Researcher: The target is the tail terminator from Streptomyces: MSFLPDVVDGLARLLDEQDIGTYRPDGLYAEGETAITDTVMPEAPDRAIVLTAYPVQESATLTDTVLAVQVRTRAGPDPREAAALDDDVFAVLQSLGPRTFGSARVSLIYRFSAASLGTDANGRHERTSNYRVRAHRPHPRLE

The starting design is a nanobody, numbered sequentially along its chain: DVQLQASGGGSVQAGGSLRLSCVASQNIDFGIEGGWYRQVPGSQRERVALIFYGGTEYAGSVEGRFTISRDNAKNSIYLQMNNLKPEDSAVYYCRALGDREYWGQGTQVTVSS

The two are predicted to dock like this:
Amino acid sequence: MSFLPDVVDGLARLLDEQDIGTYRPDGLYAEGETAITDTVMPEAPDRAIVLTAYPVQESATLTDTVLAVQVRTRAGPDPREAAALDDDVFAVLQSLGPRTFGSARVSLIYRFSAASLGTDANGRHERTSNYRVRAHRPHPRLE
Amino acid sequence: DVQLQASGGGSVQAGGSLRLSCVASQNIDFGIEGGWYRQVPGSQRERVALIFYGGTEYAGSVEGRFTISRDNAKNSIYLQMNNLKPEDSAVYYCRALGDREYWGQGTQVTVSS
């Protein structure tokens, strides 16, 4: 089914609900917004939170799984802005307990790494934070 | 402990090409974040190219000339550098992010006019 997209969609909506940014999966972002996107770093606005899910551990016989979500944050030329945005995301996601996002049942989220990514071609600072996500992944051939 | 070994540097005339390699000593998923940075003495280390599960990104000064790639089977990333300019002369460092930040020891690239 849509396990990884459901996890990203759920986390993005949660960040939007907490006023960390604006999530418009099928729309456009205005200047001055903080864009929350799935996978693709937008050219604009300057402030962005990009969520990319990837698998870490999967079981052929169990629906328990470990995946990760990379959260890239970008802001302007002041590196403290991207760091603050990264911290805002951490405050929402770190130690998030049981939740259901569409077909995915997430039991625990925690950050396992973070670093600066330097600046992009336009001098905007970026950071990356990687979260481990323990979840229950439904599969047609498993119960 | 993970160690990154960068290689493939050397001297070349302007317009030439080089291919840098970075090999990890243990399994590391460069798809999380792999990259190449460069540093000229007296300057800060600058981002050259990144590779993620979501794609690749380049510094504006190298876009169209450099290509980052990944070979997970060999625990390696590469930087193909074409149409080299004297401004590209630097020590090039590979970087990976796993449980922490890992850096290679660097490989010197020298481009003469």
């Amino acid at each position: 089914m849509s396990f990884l997209p459901d996890v990203v969609d759920g986390l993005a909506r949660l960040l939007d609900e907490q006023d960390i940014g604006t999530y418009r999966p099928d729309g456009l972002y205005a200047e001055g917004e903080t864009a929350i996107t799935d996978t693709v770093m937008p050219e604009a606005p300057d402030r962005a939170i990009v969520l990319t899910a990837y698998p870490v551990q999967e079981s052929a016989t169990l629906t328990d799984t470990v995946l990760a979500v990379q959260v890239r944050t970008r802001a302007g030329p002041d590196p403290r802005e991207a760091a603050a945005l990264d911290d805002d995301v951490f405050a929402v996601l770190q130690s998030l307990g049981p939740r259901t996002f569409g077909s995915a049942r997430v039991s625990l989220i925690y950050r396992f790494s973070a670093a600066s990514l330097g600046t992009d071609a336009n001098g905007r600072h970026e950071r990356t934070s990687n979260y481990r996500v323990r979840a229950h992944r439904p599969h047609p051939r498993l119960e | 402990d993970v160690q990154l070994q960068a290689s493939g540097g050397g001297s070349v005339q302007a317009g030439g090409s080089l291919r840098l390699s970075c090999v990890a000593s243990q399994n590391i998923d460069f798809g999380i974040e792999g990259g190449w940075y460069r540093q000229v003495p007296g300057s800060q280390r600058e981002r050259v190219a990144l590779i993620f599960y979501g794609g690749t990104e380049y510094a504006g000064s190298v876009e169209g000339r450099f290509t980052i790639s990944r070979d997970n089977a060999k625990n390696s990333i590469y930087l193909q550098m074409n149409n080299l300019k004297p401004e590209d002369s630097a020590v090039y460092y590979c970087r990976a992010l796993g449980d922490r930040e890992y850096w290679g020891q660097g490989t010197q690239v020298t481009v003469s006019s």

How does it sit?

Modeller: Mostly against the target's strands. All structures and binding outcomes here are computed estimates, with none measured. In CDR1, binder I32 rests on target Y54 and hydrogen-bonds through its backbone to Q70, while binder E33 lies against L117. CDR2 meets target Y54, R72 and L117, and CDR3 runs along S113 to S116. The nanobody's framework R47 salt-bridges to target E126.

Researcher: Take Y53F/R95K. Binder Y53 in CDR2 rests on target Y54, and R95 in CDR3 hydrogen-bonds to the target's S116 backbone. Is this design predicted to bind more strongly than the start?

Modeller: No, weaker, so the start remains the current lead. No reliable pose emerges. The lost hydroxyl or lysine's shorter reach could matter, but the swaps can't be separated.

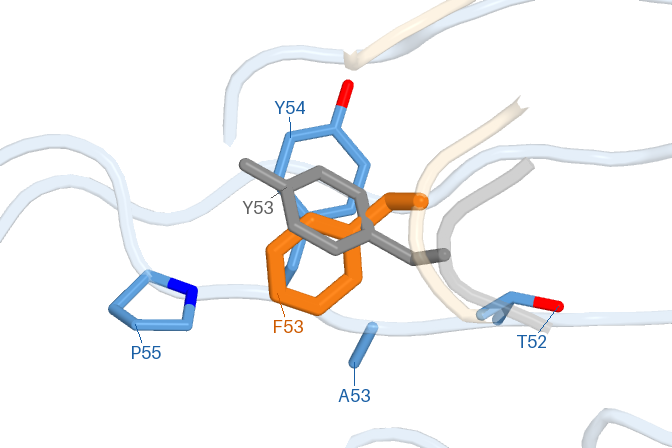
Y53F near target T52, A53, Y54 and P55, with the old side chain gray, the new one orange and target residues blue. These views use one predicted model apiece and draw its polar contacts as dashes; the description keeps to bonds found in a majority of the models.

Researcher: In Y53I/G98W, that tyrosine changes along with CDR3's G98, whose backbone bonds to target S113. Weaker or stronger?

Modeller: Neither. Predicted binding is about the same, so the lead stands. Binder I53 still meets Y54, and W98 keeps the backbone bond while reaching target F112. Binder L50 loses target L117, however, so gains and losses may cancel.

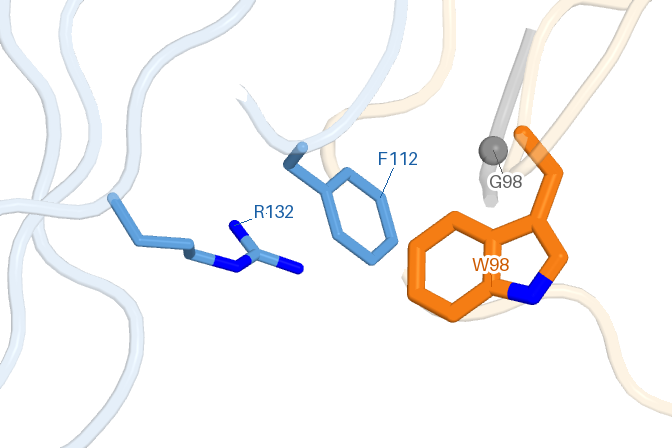
G98W with target F112 and R132.

Researcher: G54D/E57D changes CDR2, where G54 grazes target T39 and T52, and E57 salt-bridges to R72 near E126. Should I worry about binding?

Modeller: Yes, it's predicted to worsen greatly, and we keep the lead. Without a trustworthy pose, I can only suggest that a new charge fits poorly at 54, or that the shorter acid contributes.

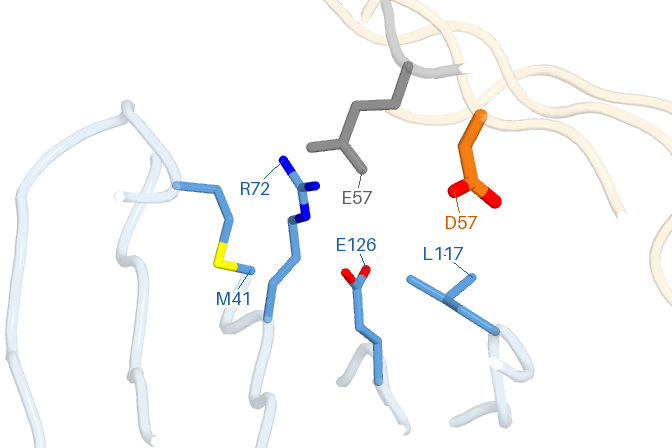
E57D with target M41, R72, L117 and E126.

Researcher: Consider G31Q/L97N. Binder G31 in CDR1 has no lasting contact, and L97 in CDR3 lies against target S113 and A115. Is this a stronger binder in the predictions?

Modeller: Yes, far stronger, and it becomes the current lead. Q31 makes no lasting contact either, and N97 only brushes target S113, A115, T128 and N130. Binder E33 now hydrogen-bonds to Q70 and T128, while both it and L50 lose their packing on L117. Asparagine may suit this largely polar patch better than leucine, though Q31 could also influence the loop's shape.

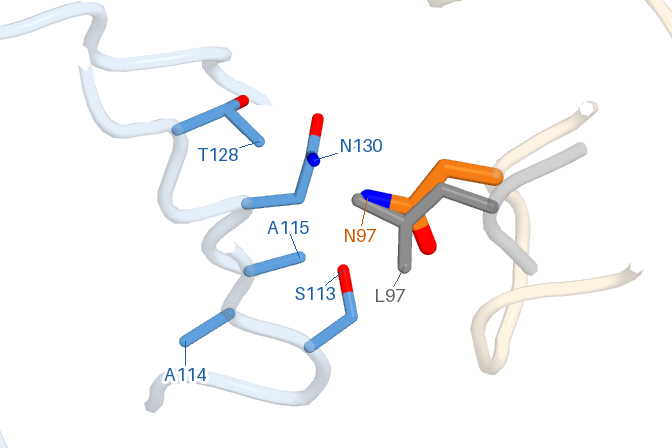
L97N with target S113, A114, A115, T128 and N130.

Researcher: In that lead, binder E33 hydrogen-bonds to target Q70, T128 and N130, and L50 in CDR2 skims L117. Is the binder with E33Q/L50I weaker or stronger?

Modeller: Far weaker, by prediction, so neither swap stays. Q33 rests on T128 without those hydrogen bonds, I50 only grazes target R72 and E126, and binder I32 loses Y54. The carboxylate may be the better partner for these polar side chains, though isoleucine's different branching could also hurt.

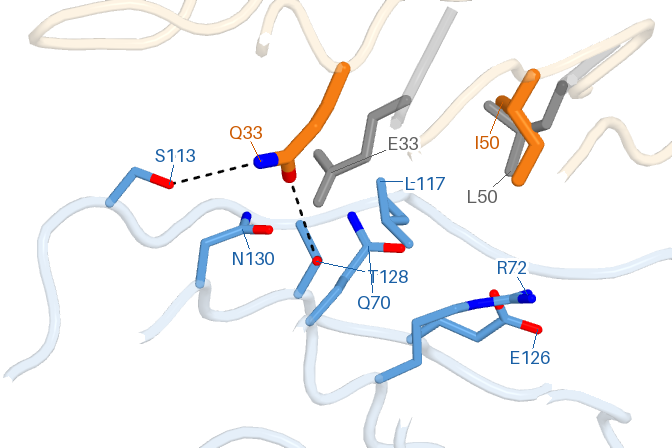
E33Q/L50I with target Q70, R72, S113, L117, E126, T128 and N130.

Researcher: L50F/Y53K replaces the leucine skimming target L117 and the tyrosine on target Y54. Might that wreck binding?

Modeller: Yes, the prediction is much worse, and the lead is unchanged. The pose is too uncertain to read. Phenylalanine might crowd its site, and lysine offers no ring to lay against Y54.

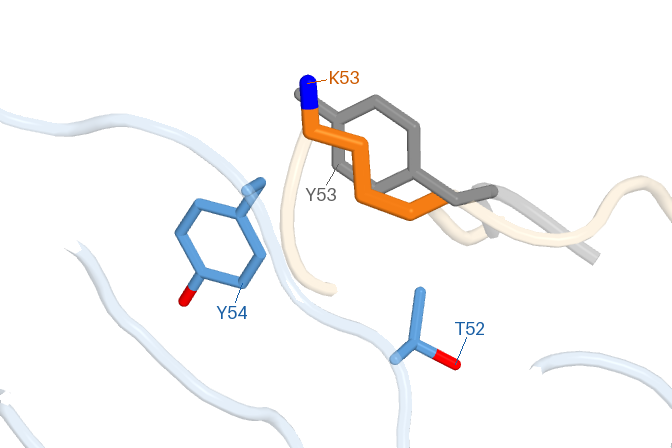
Y53K with target T52 and Y54.

Researcher: E57D/D99R shortens the acid paired with target R72 and reverses a CDR3 charge that lightly touches target F112 and S113. Is it expected to beat the current lead?

Modeller: No, it comes out weaker and is dropped. D57 keeps the salt bridge, while R99 finds no stable partner. Binder L50 and F52 gain packing on L117 and Q70 respectively, but I32 loses Y54. With the bridge intact, I suspect the charge reversal, without proof.

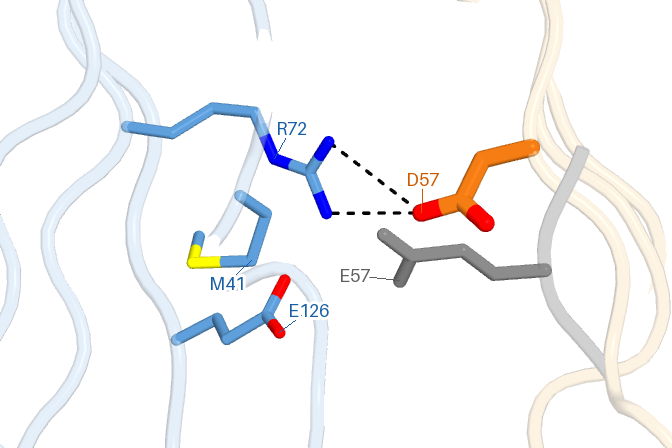
E57D with target M41, R72 and E126.

Researcher: E33D/Y53N shrinks the binder glutamate bonded to Q70, T128 and N130, and the tyrosine on target Y54. Which way does binding go?

Modeller: It's modelled as weaker, so the lead holds. D33 still bonds to T128 and N130 but misses Q70. N53 remains against Y54, and binder N97 settles onto A115. Shorter reach at 33 or less packing surface at 53 could explain it.

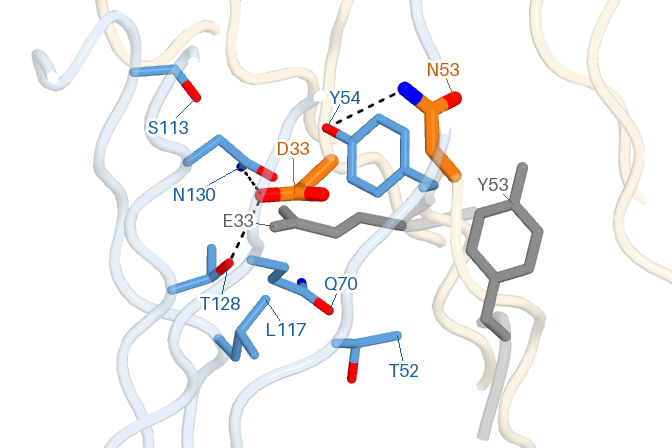
E33D/Y53N with target T52, Y54, Q70, S113, L117, T128 and N130.

Researcher: F52L/E57D alters two CDR2 residues on target R72, one packed against it and one salt-bridged. Is that cause for concern?

Modeller: No, it's predicted to enhance binding, and this is the new lead. L52 and D57 keep both interactions. Binder E33 and L50 regain L117, although E33 gives up its bonds to Q70 and N130. Smaller side chains may let the binder settle closer to L117. E57D also appears in losing designs, so its own contribution is unclear.

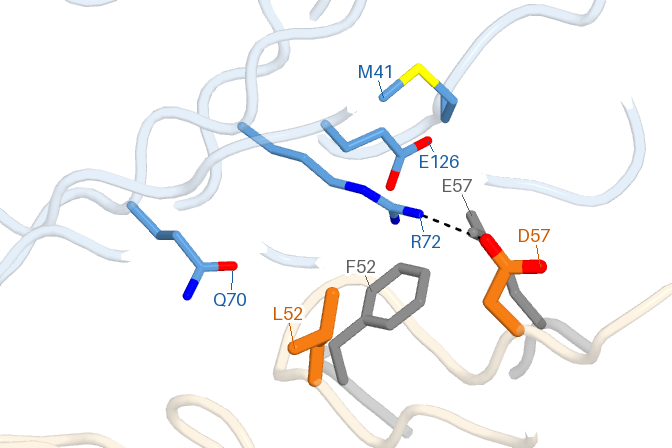
F52L/E57D with target M41, Q70, R72 and E126.

Researcher: Binder L50 now packs against target L117, and G54 grazes T39 and T52. Is L50D/G54N predicted to be stronger than the current lead?

Modeller: No, far weaker, and we set it aside. There's no dependable pose. Putting a charge against a leucine is probably costly, and replacing glycine may strain the CDR2 turn.

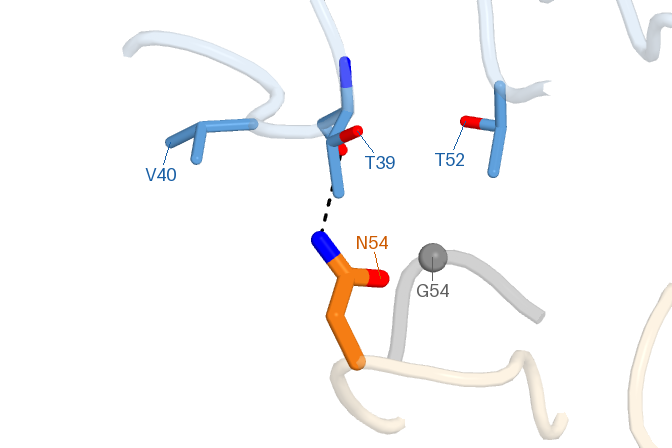
G54N with target T39, V40 and T52.

Researcher: Binder E33 lies against target L117 and T128, hydrogen-bonding to the latter, while Y53 covers Y54. Weaker or stronger with E33T/Y53I?

Modeller: Weaker in the model, so the lead stays. T33 touches T128 but loses the bond and L117, and binder G98 loses its bond to S113. Yet I53 meets target T52, Y54 and Q70, with a backbone bond to Q70, and I32 gains F112. Since Y53I is also in an earlier neutral design, threonine's short reach seems the likelier cause.

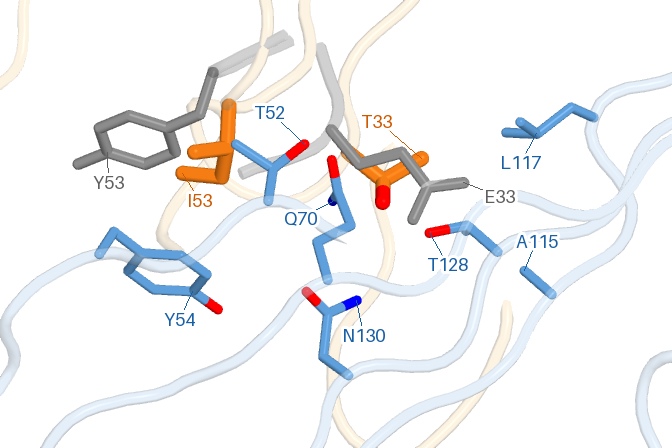
E33T/Y53I with target T52, Y54, Q70, A115, L117, T128 and N130.

Researcher: G54L/E101V replaces the glycine beside target T39 and T52, and a CDR3 glutamate that just reaches A115. Should I fear for binding?

Modeller: Yes, it's expected to worsen, so neither swap is kept. L54 packs against both threonines, and V101 still only brushes A115. Those contacts don't explain the decline. Glycine's backbone freedom may be worth more than the added packing.

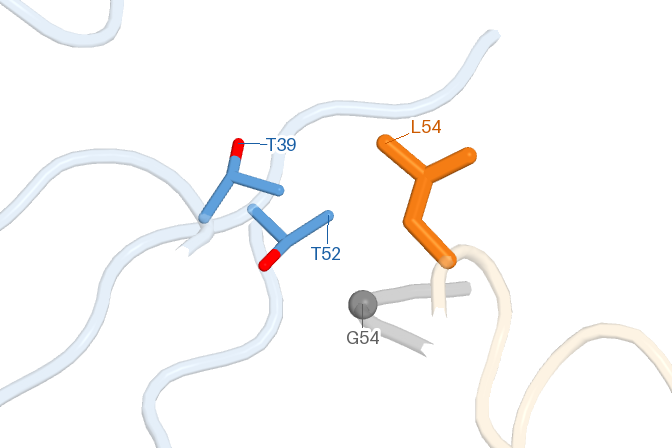
G54L with target T39 and T52.

Researcher: With L50M/N97V, we change the leucine on target L117 and the asparagine skimming S113, A114 and A115. Does predicted binding improve?

Modeller: No, it's far weaker, and the lead remains. M50 keeps L117, but V97 grazes only S113, and binder G98 loses its backbone bond there. That fits a preference for a polar residue at 97, though methionine may share the blame.

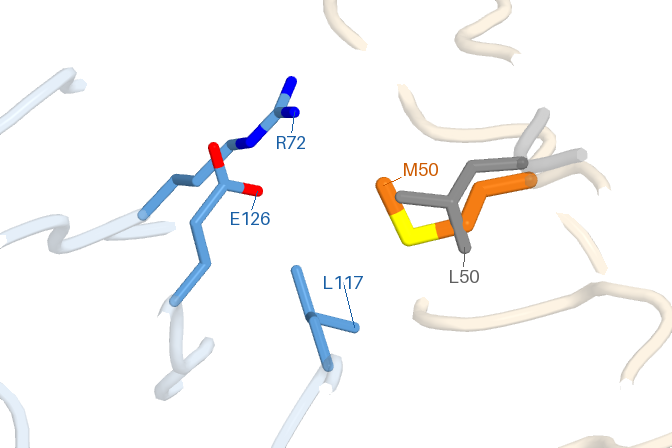
L50M with target R72, L117 and E126.

Researcher: In L52M/G98N, the outgoing leucine rests on target R72 and the glycine's backbone bonds to S113. Weaker or stronger?

Modeller: Stronger, as computed, and it becomes the current lead. M52 reaches both R72 and L117, while N98 preserves the backbone bond. Methionine's flexible chain plausibly fills the space between those target residues, but neither swap is tested alone.

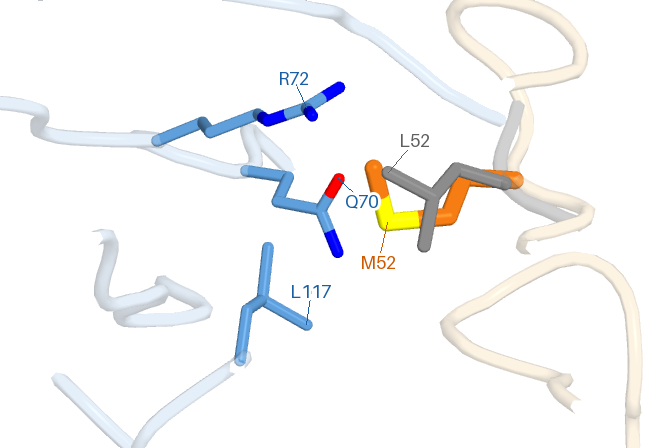
L52M with target Q70, R72 and L117.

Researcher: G54L/R95V replaces the glycine near target T39 and T52, and the arginine bonded to the S116 backbone. Could that damage binding?

Modeller: Yes, it's predicted to be far worse, so the lead is retained. L54 now only grazes target Q70, and V95 has no persistent contact. Valine's side chain cannot donate arginine's hydrogen bond, which probably adds to any cost of losing the glycine.

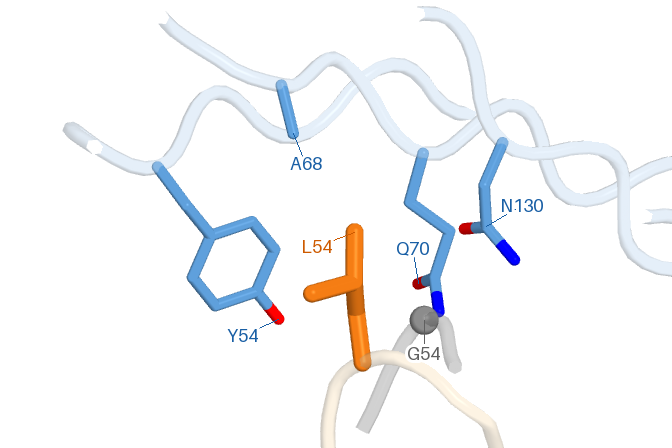
G54L with target Y54, A68, Q70 and N130, with the old binder laid onto the new pose.

Researcher: Which design is best overall?

Modeller: The one carrying G31Q/F52M/E57D/L97N/G98N. It has a confidently modelled interface and is predicted to bind far better than the start. Its sequence is: DVQLQASGGGSVQAGGSLRLSCVASQNIDFQIEGGWYRQVPGSQRERVALIMYGGTDYAGSVEGRFTISRDNAKNSIYLQMNNLKPEDSAVYYCRANNDREYWGQGTQVTVSS

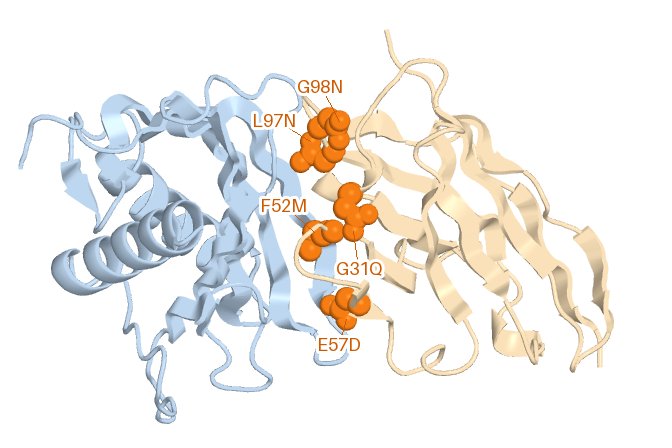
The whole final complex, with the target pale blue, the binder pale orange and side chains that differ from the start as orange spheres.

Researcher: So what does this target want from a binder?

Modeller: The predictions favor nonpolar packing on target L117 and Y54, surrounded by polar contacts. Binder L50 and a flexible M52 cover L117, while I32 and Y53 cover Y54. Target R72 takes packing from M52 and a salt bridge from an acid at 57. Glutamate at 33 has the reach to meet L117 and hydrogen-bond to T128.

The target's exposed strand backbone matters too. Binder R95 bonds to it at S116, and framework Y37 and R47 at L117, with R47 also pairing with E126. Position 98 bonds to S113 through its own backbone and accepts varied side chains, while 97 seems to prefer a small polar one.

The predictions argue against replacing binder E33, L50, G54 or R95, putting lysine or asparagine at 53, or reversing the charge at 99. Since every design changes two residues at once, these single-position preferences remain inferences.